# Side-chain substitutions in a minibinder for a cyanobacterial HEPN protein

The target was a HEPN domain-containing protein from Cyanophyceae, and the sequence used may represent just one domain of it. Its binding site was a mostly helical surface rich in charged side chains.

Target sequence: MNEYKKLLSLSLEELEIAALLLDREHYRTCLSRSYYSIYYATQALLLSQNLYASTHKGTIRLFGQHFVKTGQFSSEWAKILSDAYELRQLSDYDADFTGTFAEAKKSLEQAKAFVAEVEKLLNAQ

Starting minibinder, 66 residues: MFKLSKKQLRKALKIAEELSKMELSKEEAYAFVLDKSDYDPDINVFFRRLGTAEEAIKEAKRRLKQ

Backbone model:
Amino acid sequence: MNEYKKLLSLSLEELEIAALLLDREHYRTCLSRSYYSIYYATQALLLSQNLYASTHKGTIRLFGQHFVKTGQFSSEWAKILSDAYELRQLSDYDADFTGTFAEAKKSLEQAKAFVAEVEKLLNAQ
Amino acid sequence: MFKLSKKQLRKALKIAEELSKMELSKEEAYAFVLDKSDYDPDINVFFRRLGTAEEAIKEAKRRLKQ
């Protein structure tokens, strides 16, 4: 079953895109892509356990229920996922939100760490 | 900032009232909210934005009266 590996590959592509956007000072878009990298990695993790949700909130909830509640990820990773989702919501739908370099850089760094943690877990299988 | 349903607000209020009776570290409080909300992202953001159990109680009650 290679479907979760395809999702992980998409996640890694989003990280590369987010880094280019940060370098080009496109902070709102960098925040959005940082979230999607986390989202695809989370989807890969869920799929590796034959779990699926069709919504962003469903994905976040299943991650908590199956990977945080069980102790496989600490609650800090749930915080990273939730914060990234919120920043993506602001980036996509709040006309007054501009995004800053500091916010975009932090979000990208957290996304890299999240994806690395998922890779570690999936590679240990 | 993000809207919660009345059902979510009632759940958040109940969680906040329980939390206000406890002496938990910041990390322990966050884990408690995650567990009691059954990992509902909207409820978790609500608590993150308000900082204290007392502030969460006041805000949940205020929105439920609207």

On the target, Lys57, Ile60, Arg61, Gly64, Gln65, Val68 and the loop residue Lys69 formed a basic stretch with some nonpolar surface. Ser75, Ala78, Lys79, Ser82, Asp83, Tyr85 and Glu86 made up the rest of the site. The binder met this surface with Tyr30 and Leu34 from helix 2, a loop of Asp38, Tyr39 and Asp40, and Pro41, Asp42, Arg48 and Arg49 from helix 3.

All structures and outcomes here were computed, with no measured affinities behind them. Each step modified the baseline, meaning the best design up to that point.

## Step 1: Y39F

Y39F gave a poorer predicted binder and was dropped. Tyr39, in the binder's loop, had lain against the target's Arg61, Gly64, Gln65, Val68 and Lys69, whereas the phenylalanine variant could not be placed reliably. Since only a hydroxyl was removed, the ring's polar tip probably mattered.

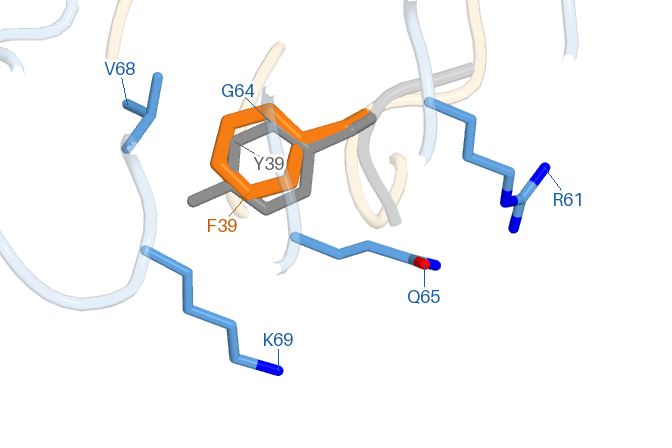
Y39F, with the old side chain in gray, the new one in orange, and target Arg61, Gly64, Gln65, Val68 and Lys69 in blue. Only one of the repeated predictions is pictured each time, with dashes for its possible hydrogen bonds; the text goes by what most predictions agree on, which may be fewer bonds.

## Step 2: R49K

R49K, in helix 3, was predicted to be neutral, so the baseline stood. The binder's Arg49 had formed a salt bridge with target Glu86, which lysine only grazed. That ion pair apparently contributed little, as is common for charges exposed to water.

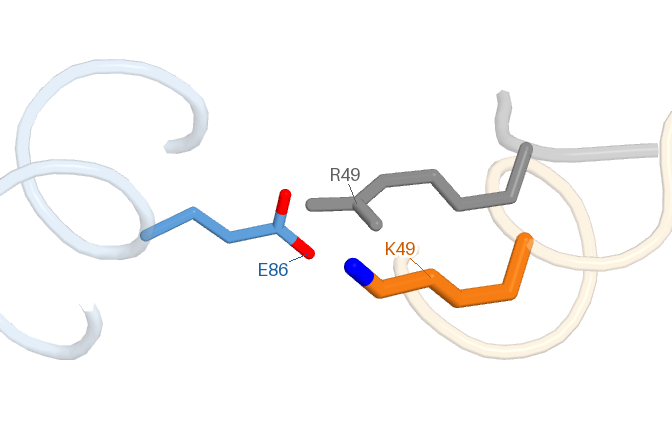
R49K beside target Glu86.

## Step 3: E27Q

E27Q left the score about level and was not adopted. Glu27, on the binder's helix 2, had no consistent partner, and glutamine merely brushed target Glu76. The position seemed too peripheral for its charge to count.

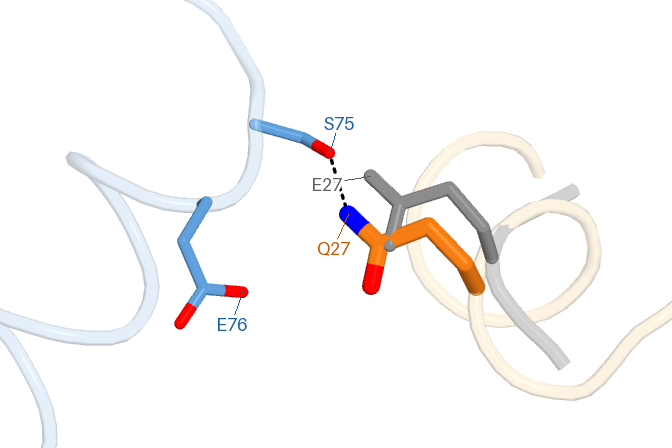
E27Q with target Ser75 and Glu76.

## Step 4: Y30M and Y39W

Together, Y30M and Y39W were predicted to be strongly deleterious, and both were discarded. The binder's Tyr30 had rested on target Ser75 and Lys79 and hydrogen-bonded to the Lys79 backbone, while its Tyr39 covered the surface around target Gly64. With both replaced, no dependable binding mode emerged, and the damage could not be apportioned between them.

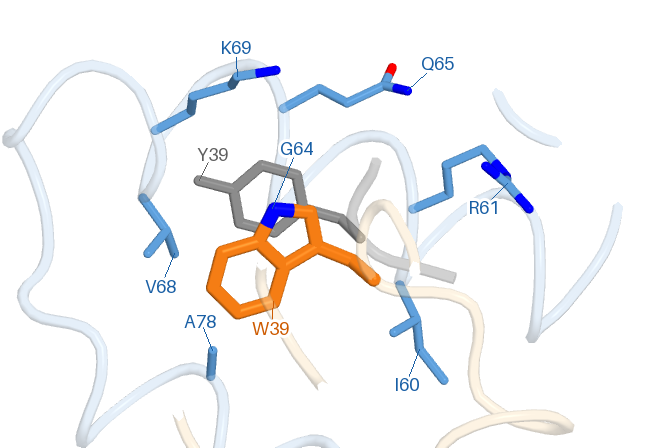
Y39W among target Ile60, Arg61, Gly64, Gln65, Val68, Lys69 and Ala78.

## Step 5: P41W

P41W was far superior by the score and became the baseline. At the start of the binder's helix 3, proline had contacted only target Lys57 and Ile60. Tryptophan kept both, reached across to target Ser82, Tyr85 and Glu86, and hydrogen-bonded to the side chain and backbone of Ser82. The binder's Tyr39 also gained a hydrogen bond to the backbone of target Lys69. An indole offers both a broad face and an NH donor, and either could have explained the gain at this stage.

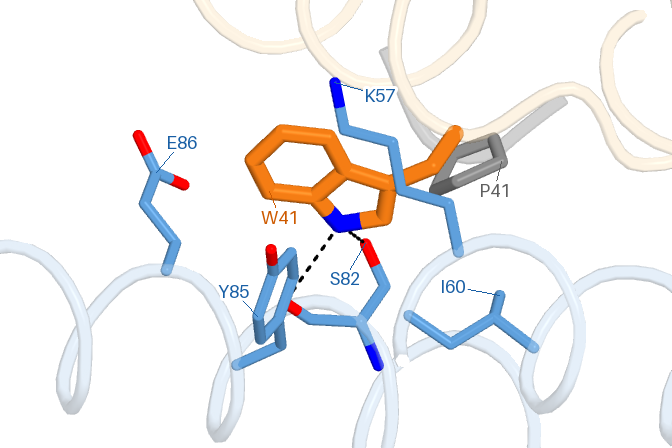
P41W with target Lys57, Ile60, Ser82, Tyr85 and Glu86.

## Step 6: W41N

W41N produced a comparable predicted binder, and tryptophan stayed. Asparagine gave up most of the packing, retaining target Ile60, but still hydrogen-bonded to target Ser82. The binder's Arg48 also bonded to that serine and moved away from the like charge of target Lys79. This suggested that polar contact with the serine mattered more than bulk, although the arginine's shift may have compensated for lost packing.

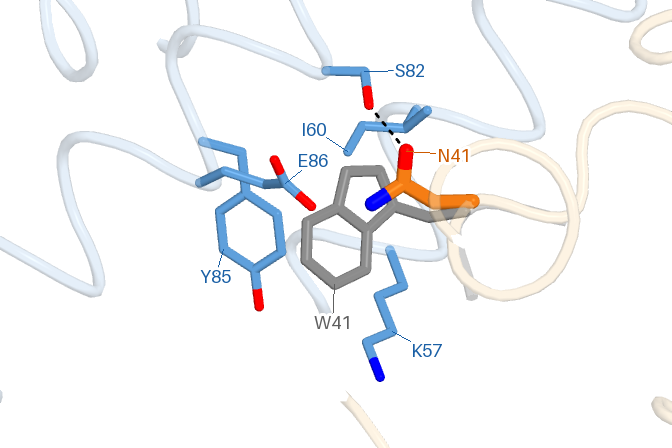
W41N with target Lys57, Ile60, Ser82, Tyr85 and Glu86.

## Step 7: Y30F and D38E

Combining Y30F with D38E gave a much poorer predicted binder, which was set aside. The binder's Asp38 had held target Arg61 through a salt bridge and a backbone hydrogen bond, and had both packed against and hydrogen-bonded to target Gln65. Glutamate lengthened that side chain, while phenylalanine removed the hydroxyl of binder Tyr30, the likely link to the target's Lys79 backbone. The variant's placement was uncertain, and either conservative change could have been responsible.

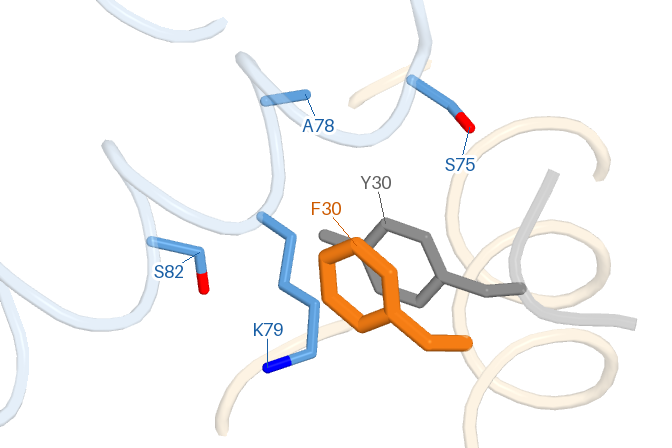
Y30F near target Ser75, Ala78, Lys79 and Ser82.

## Step 8: D40P

By the score, D40P was far inferior, leaving the baseline unchanged. Asp40 in the binder's loop had paired with target Arg61, and the proline variant found no convincing position on the target. Proline removes the charge and the backbone NH and restricts the chain, so it may have cost both the salt bridge and the loop's shape.

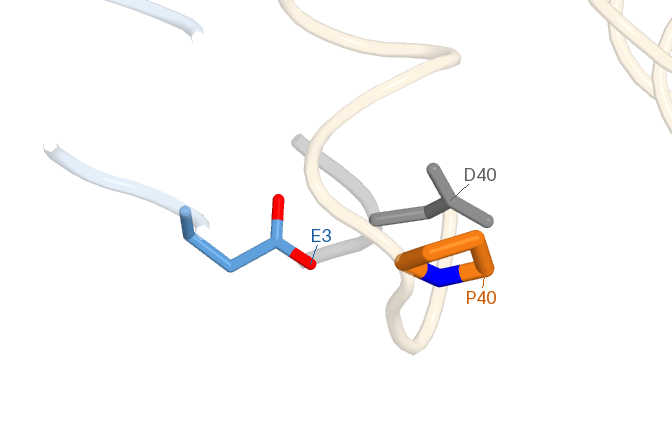
D40P, with the old binder superimposed on the new pose and target Glu3 drawn.

## Step 9: V45R

V45R was predicted to be beneficial and joined Trp41 in the baseline. Valine, on the binder's helix 3, had scarcely reached target Ser82 and Glu86. Arginine lay against Glu86 and formed a salt bridge with it. Its length and positive charge plausibly suited this acidic end of the site.

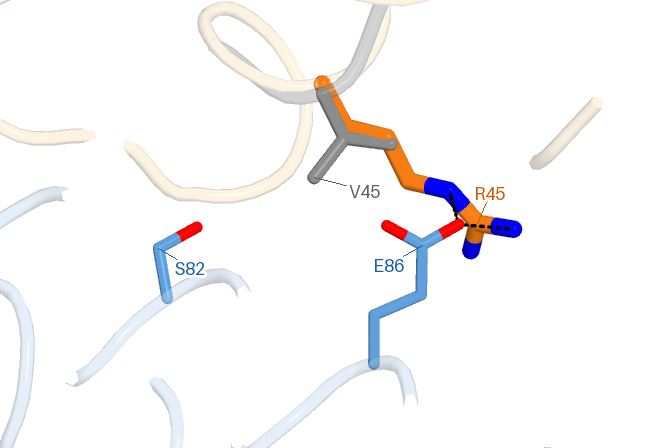
V45R beside target Ser82 and Glu86.

## Step 10: D38Q

D38Q made a far poorer predicted binder and was rejected. The binder's Asp38 had engaged target Arg61 and Gln65 closely, but glutamine made only glancing contact with either. Being longer and uncharged, it presumably could reproduce neither the salt bridge nor the hydrogen-bond geometry.

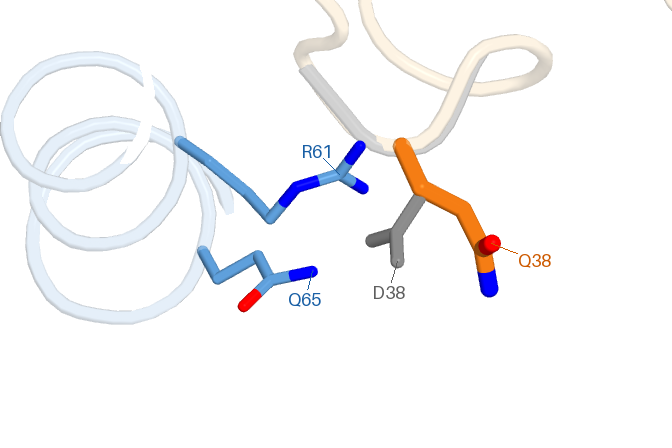
D38Q with target Arg61 and Gln65.

## Step 11: Y39W

Tested alone, Y39W was predicted to be strongly deleterious, so tyrosine remained. Tryptophan contacted the same target residues but lost the hydrogen bond to the target's Lys69 backbone, and binder Tyr30 came away from target Ser75. As with phenylalanine, an aromatic ring was not sufficient. The missing hydroxyl and the wider ring may both have contributed.

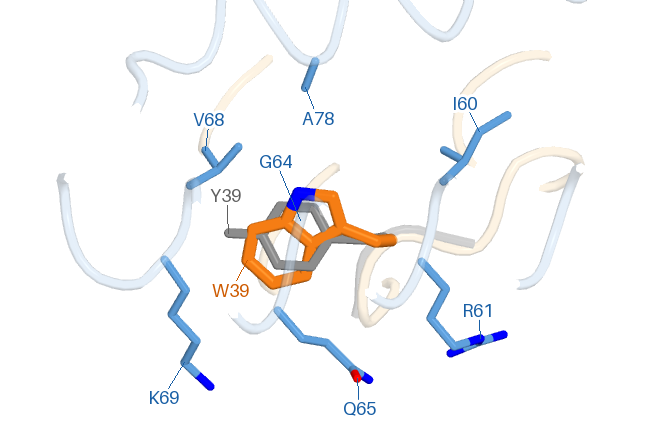
Y39W with target Ile60, Arg61, Gly64, Gln65, Val68, Lys69 and Ala78.

## Step 12: A31N and D38Y

The design carrying A31N and D38Y was greatly inferior by the score, and neither was kept. On the binder's helix 2, Asn31 hydrogen-bonded to target Ser75, which alanine had hardly reached. In the loop, Tyr38 replaced the aspartate's network with just a backbone hydrogen bond to target Gln65. Binder Tyr30 and Leu34 also lost their packing against target Ser75, as did binder Arg45 against target Glu86. Step 10 made the loss of aspartate the likelier cause, but A31N was never tested separately.

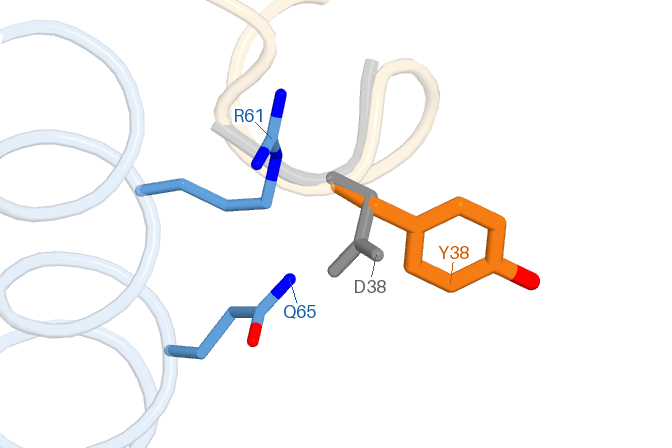
D38Y with target Arg61 and Gln65.

## Step 13: D38P

The prediction for D38P was strongly deleterious, and the baseline held. Without the aspartate that had bonded to target Arg61 and Gln65, the binder had no well-defined placement. Proline may have distorted the loop, although glutamine had already fared badly here without any such constraint.

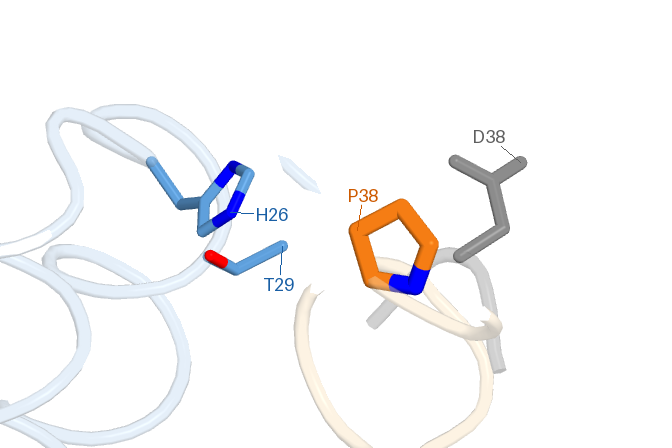
D38P, with the old binder overlaid on the new pose and target His26 and Thr29 drawn.

## Step 14: D40W

D40W yielded a much poorer predicted binder and was not carried forward. Tryptophan lay against target Arg61 but could not replace the salt bridge. The neighboring loop contacts suffered too: binder Asp38 stopped packing against target Gln65, and binder Tyr39 lost its bond to the target's Lys69 backbone. Taken with D40P, this suggested that the ion pair helped seat the whole loop.

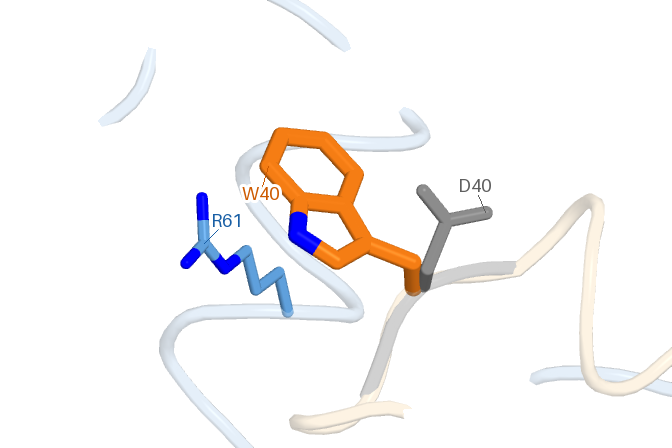
D40W beside target Arg61.

## Step 15: Y39S and R48N

Y39S with R48N was inferior by the score, and the pair was dropped. Of the tyrosine's target contacts, serine kept only Arg61. On helix 3, asparagine gave up the salt bridge to target Asp83, along with the packing and like-charge approach to target Lys79, while binder Leu34 gained contact with target Ala78. Either substitution could have caused the decline. The contacts did not explain why it was milder than with Y39W.

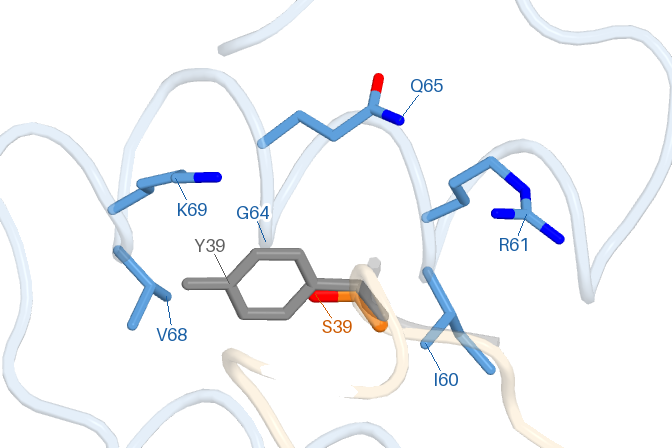
Y39S among target Ile60, Arg61, Gly64, Gln65, Val68 and Lys69.

## Step 16: W41I

W41I was predicted to be highly deleterious, and the baseline kept tryptophan. Isoleucine still touched target Lys57, Ser82 and Tyr85, but lost Ile60, Glu86 and the hydrogen bonds to Ser82. Binder Tyr39 also slipped off target Arg61. At position 41, tryptophan and asparagine had both bonded to the serine, whereas proline and isoleucine had not, so hydrogen bonding fitted the series better than size or hydrophobicity did.

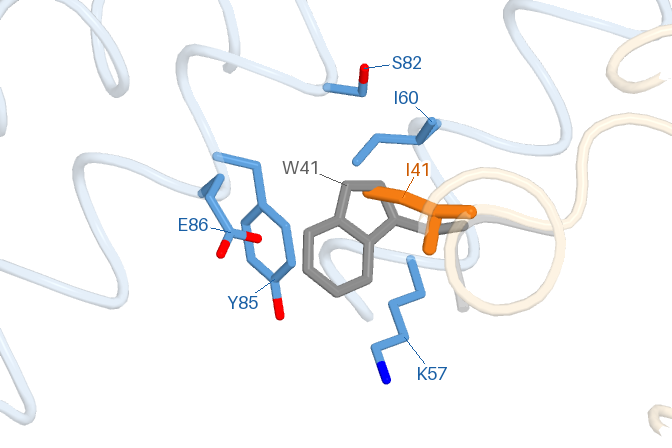
W41I with target Lys57, Ile60, Ser82, Tyr85 and Glu86.

## Step 17: K26P and N44D

K26P and N44D together gave a better predicted binder, and both entered the baseline. Position 26, on the binder's helix 2, made no lasting target contact before or after. On helix 3, Asn44 had also lacked a steady partner, but Asp44 hydrogen-bonded to target Ser82. The binder's Trp41 lost its bond to that serine's side chain while keeping the one to its backbone. Binder Arg45 shifted its packing from target Glu86 to Ser82, and binder Tyr30 left target Ser75. The new hydrogen bond was the most visible explanation, but an effect of proline on the binder's own fold could not be excluded.

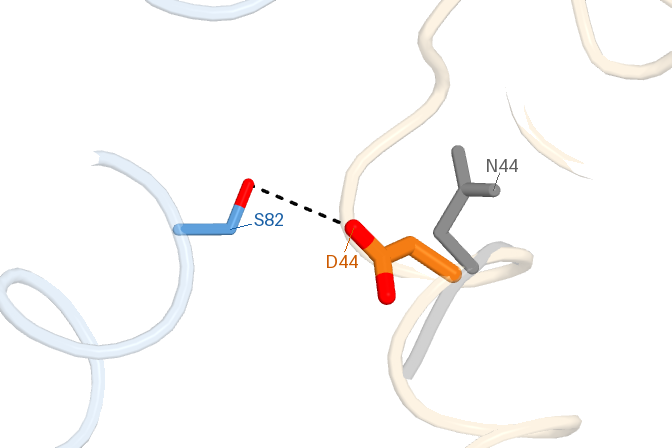
N44D beside target Ser82.

## Step 18: D44T

D44T was inferior by the score, so aspartate was retained. Threonine only skimmed target Ser82. Binder Trp41 recovered its bond to that side chain, and binder Leu34 gained contact with target Ala78. The binder's Arg45 moved its packing from target Ser82 back to Glu86 and lost the salt bridge it had made with target Asp83. Because binder Pro26 was present in both designs, this supported a role for Asp44 itself, perhaps in accepting the serine's hydrogen bond and orienting the adjacent arginine.

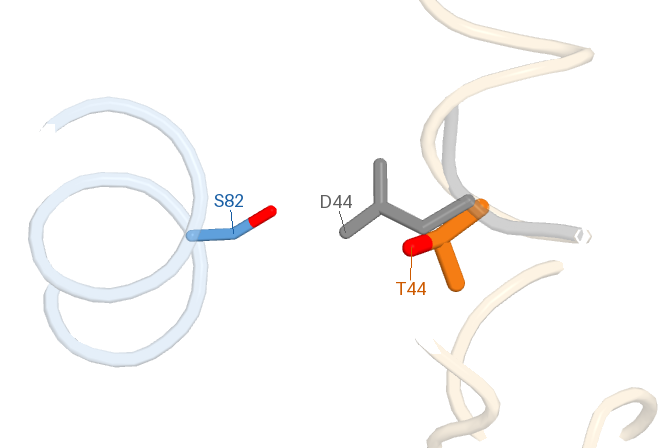
D44T beside target Ser82.

## The final design and what the target wanted

The best design came from step 17 and carried K26P, P41W, N44D and V45R. It was far superior to the start by the score, and its interface was predicted with confidence.

Final sequence: MFKLSKKQLRKALKIAEELSKMELSPEEAYAFVLDKSDYDWDIDRFFRRLGTAEEAIKEAKRRLKQ

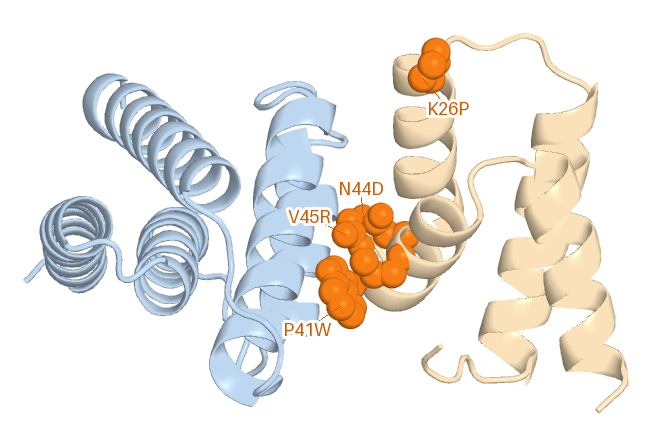
The whole final complex, with the target in pale blue, the binder in pale orange, and side chains that differ from the start as orange spheres.

Against the target's basic stretch, the predictions favored a binder loop of Asp38, Tyr39 and Asp40. In the final model these respectively hydrogen-bonded to target Gln65, covered the surface around target Gly64 while bonding to the Lys69 backbone, and paired with target Arg61. On helix 2, binder Tyr30 and Leu34 added packing against target Lys79 and Ser75, though neither position was varied alone.

On the binder's helix 3, the predictions favored hydrogen bonding to target Ser82, through tryptophan at position 41 (asparagine did about as well when tried) and aspartate at 44. They also favored a long, positive side chain at 45 to reach target Asp83 and Glu86. Binder Asp42, Arg48 and Arg49 formed further salt bridges with target Lys57, Asp83 and Glu86 respectively, although Arg49 tolerated a change to lysine.

The changes to avoid, by these predictions, were a purely nonpolar residue at binder position 41, threonine in place of its Asp44, and alterations to its loop. Every design that changed that loop was a poorer predicted binder, whether the new residue was proline, a bulky aromatic or a close chemical relative.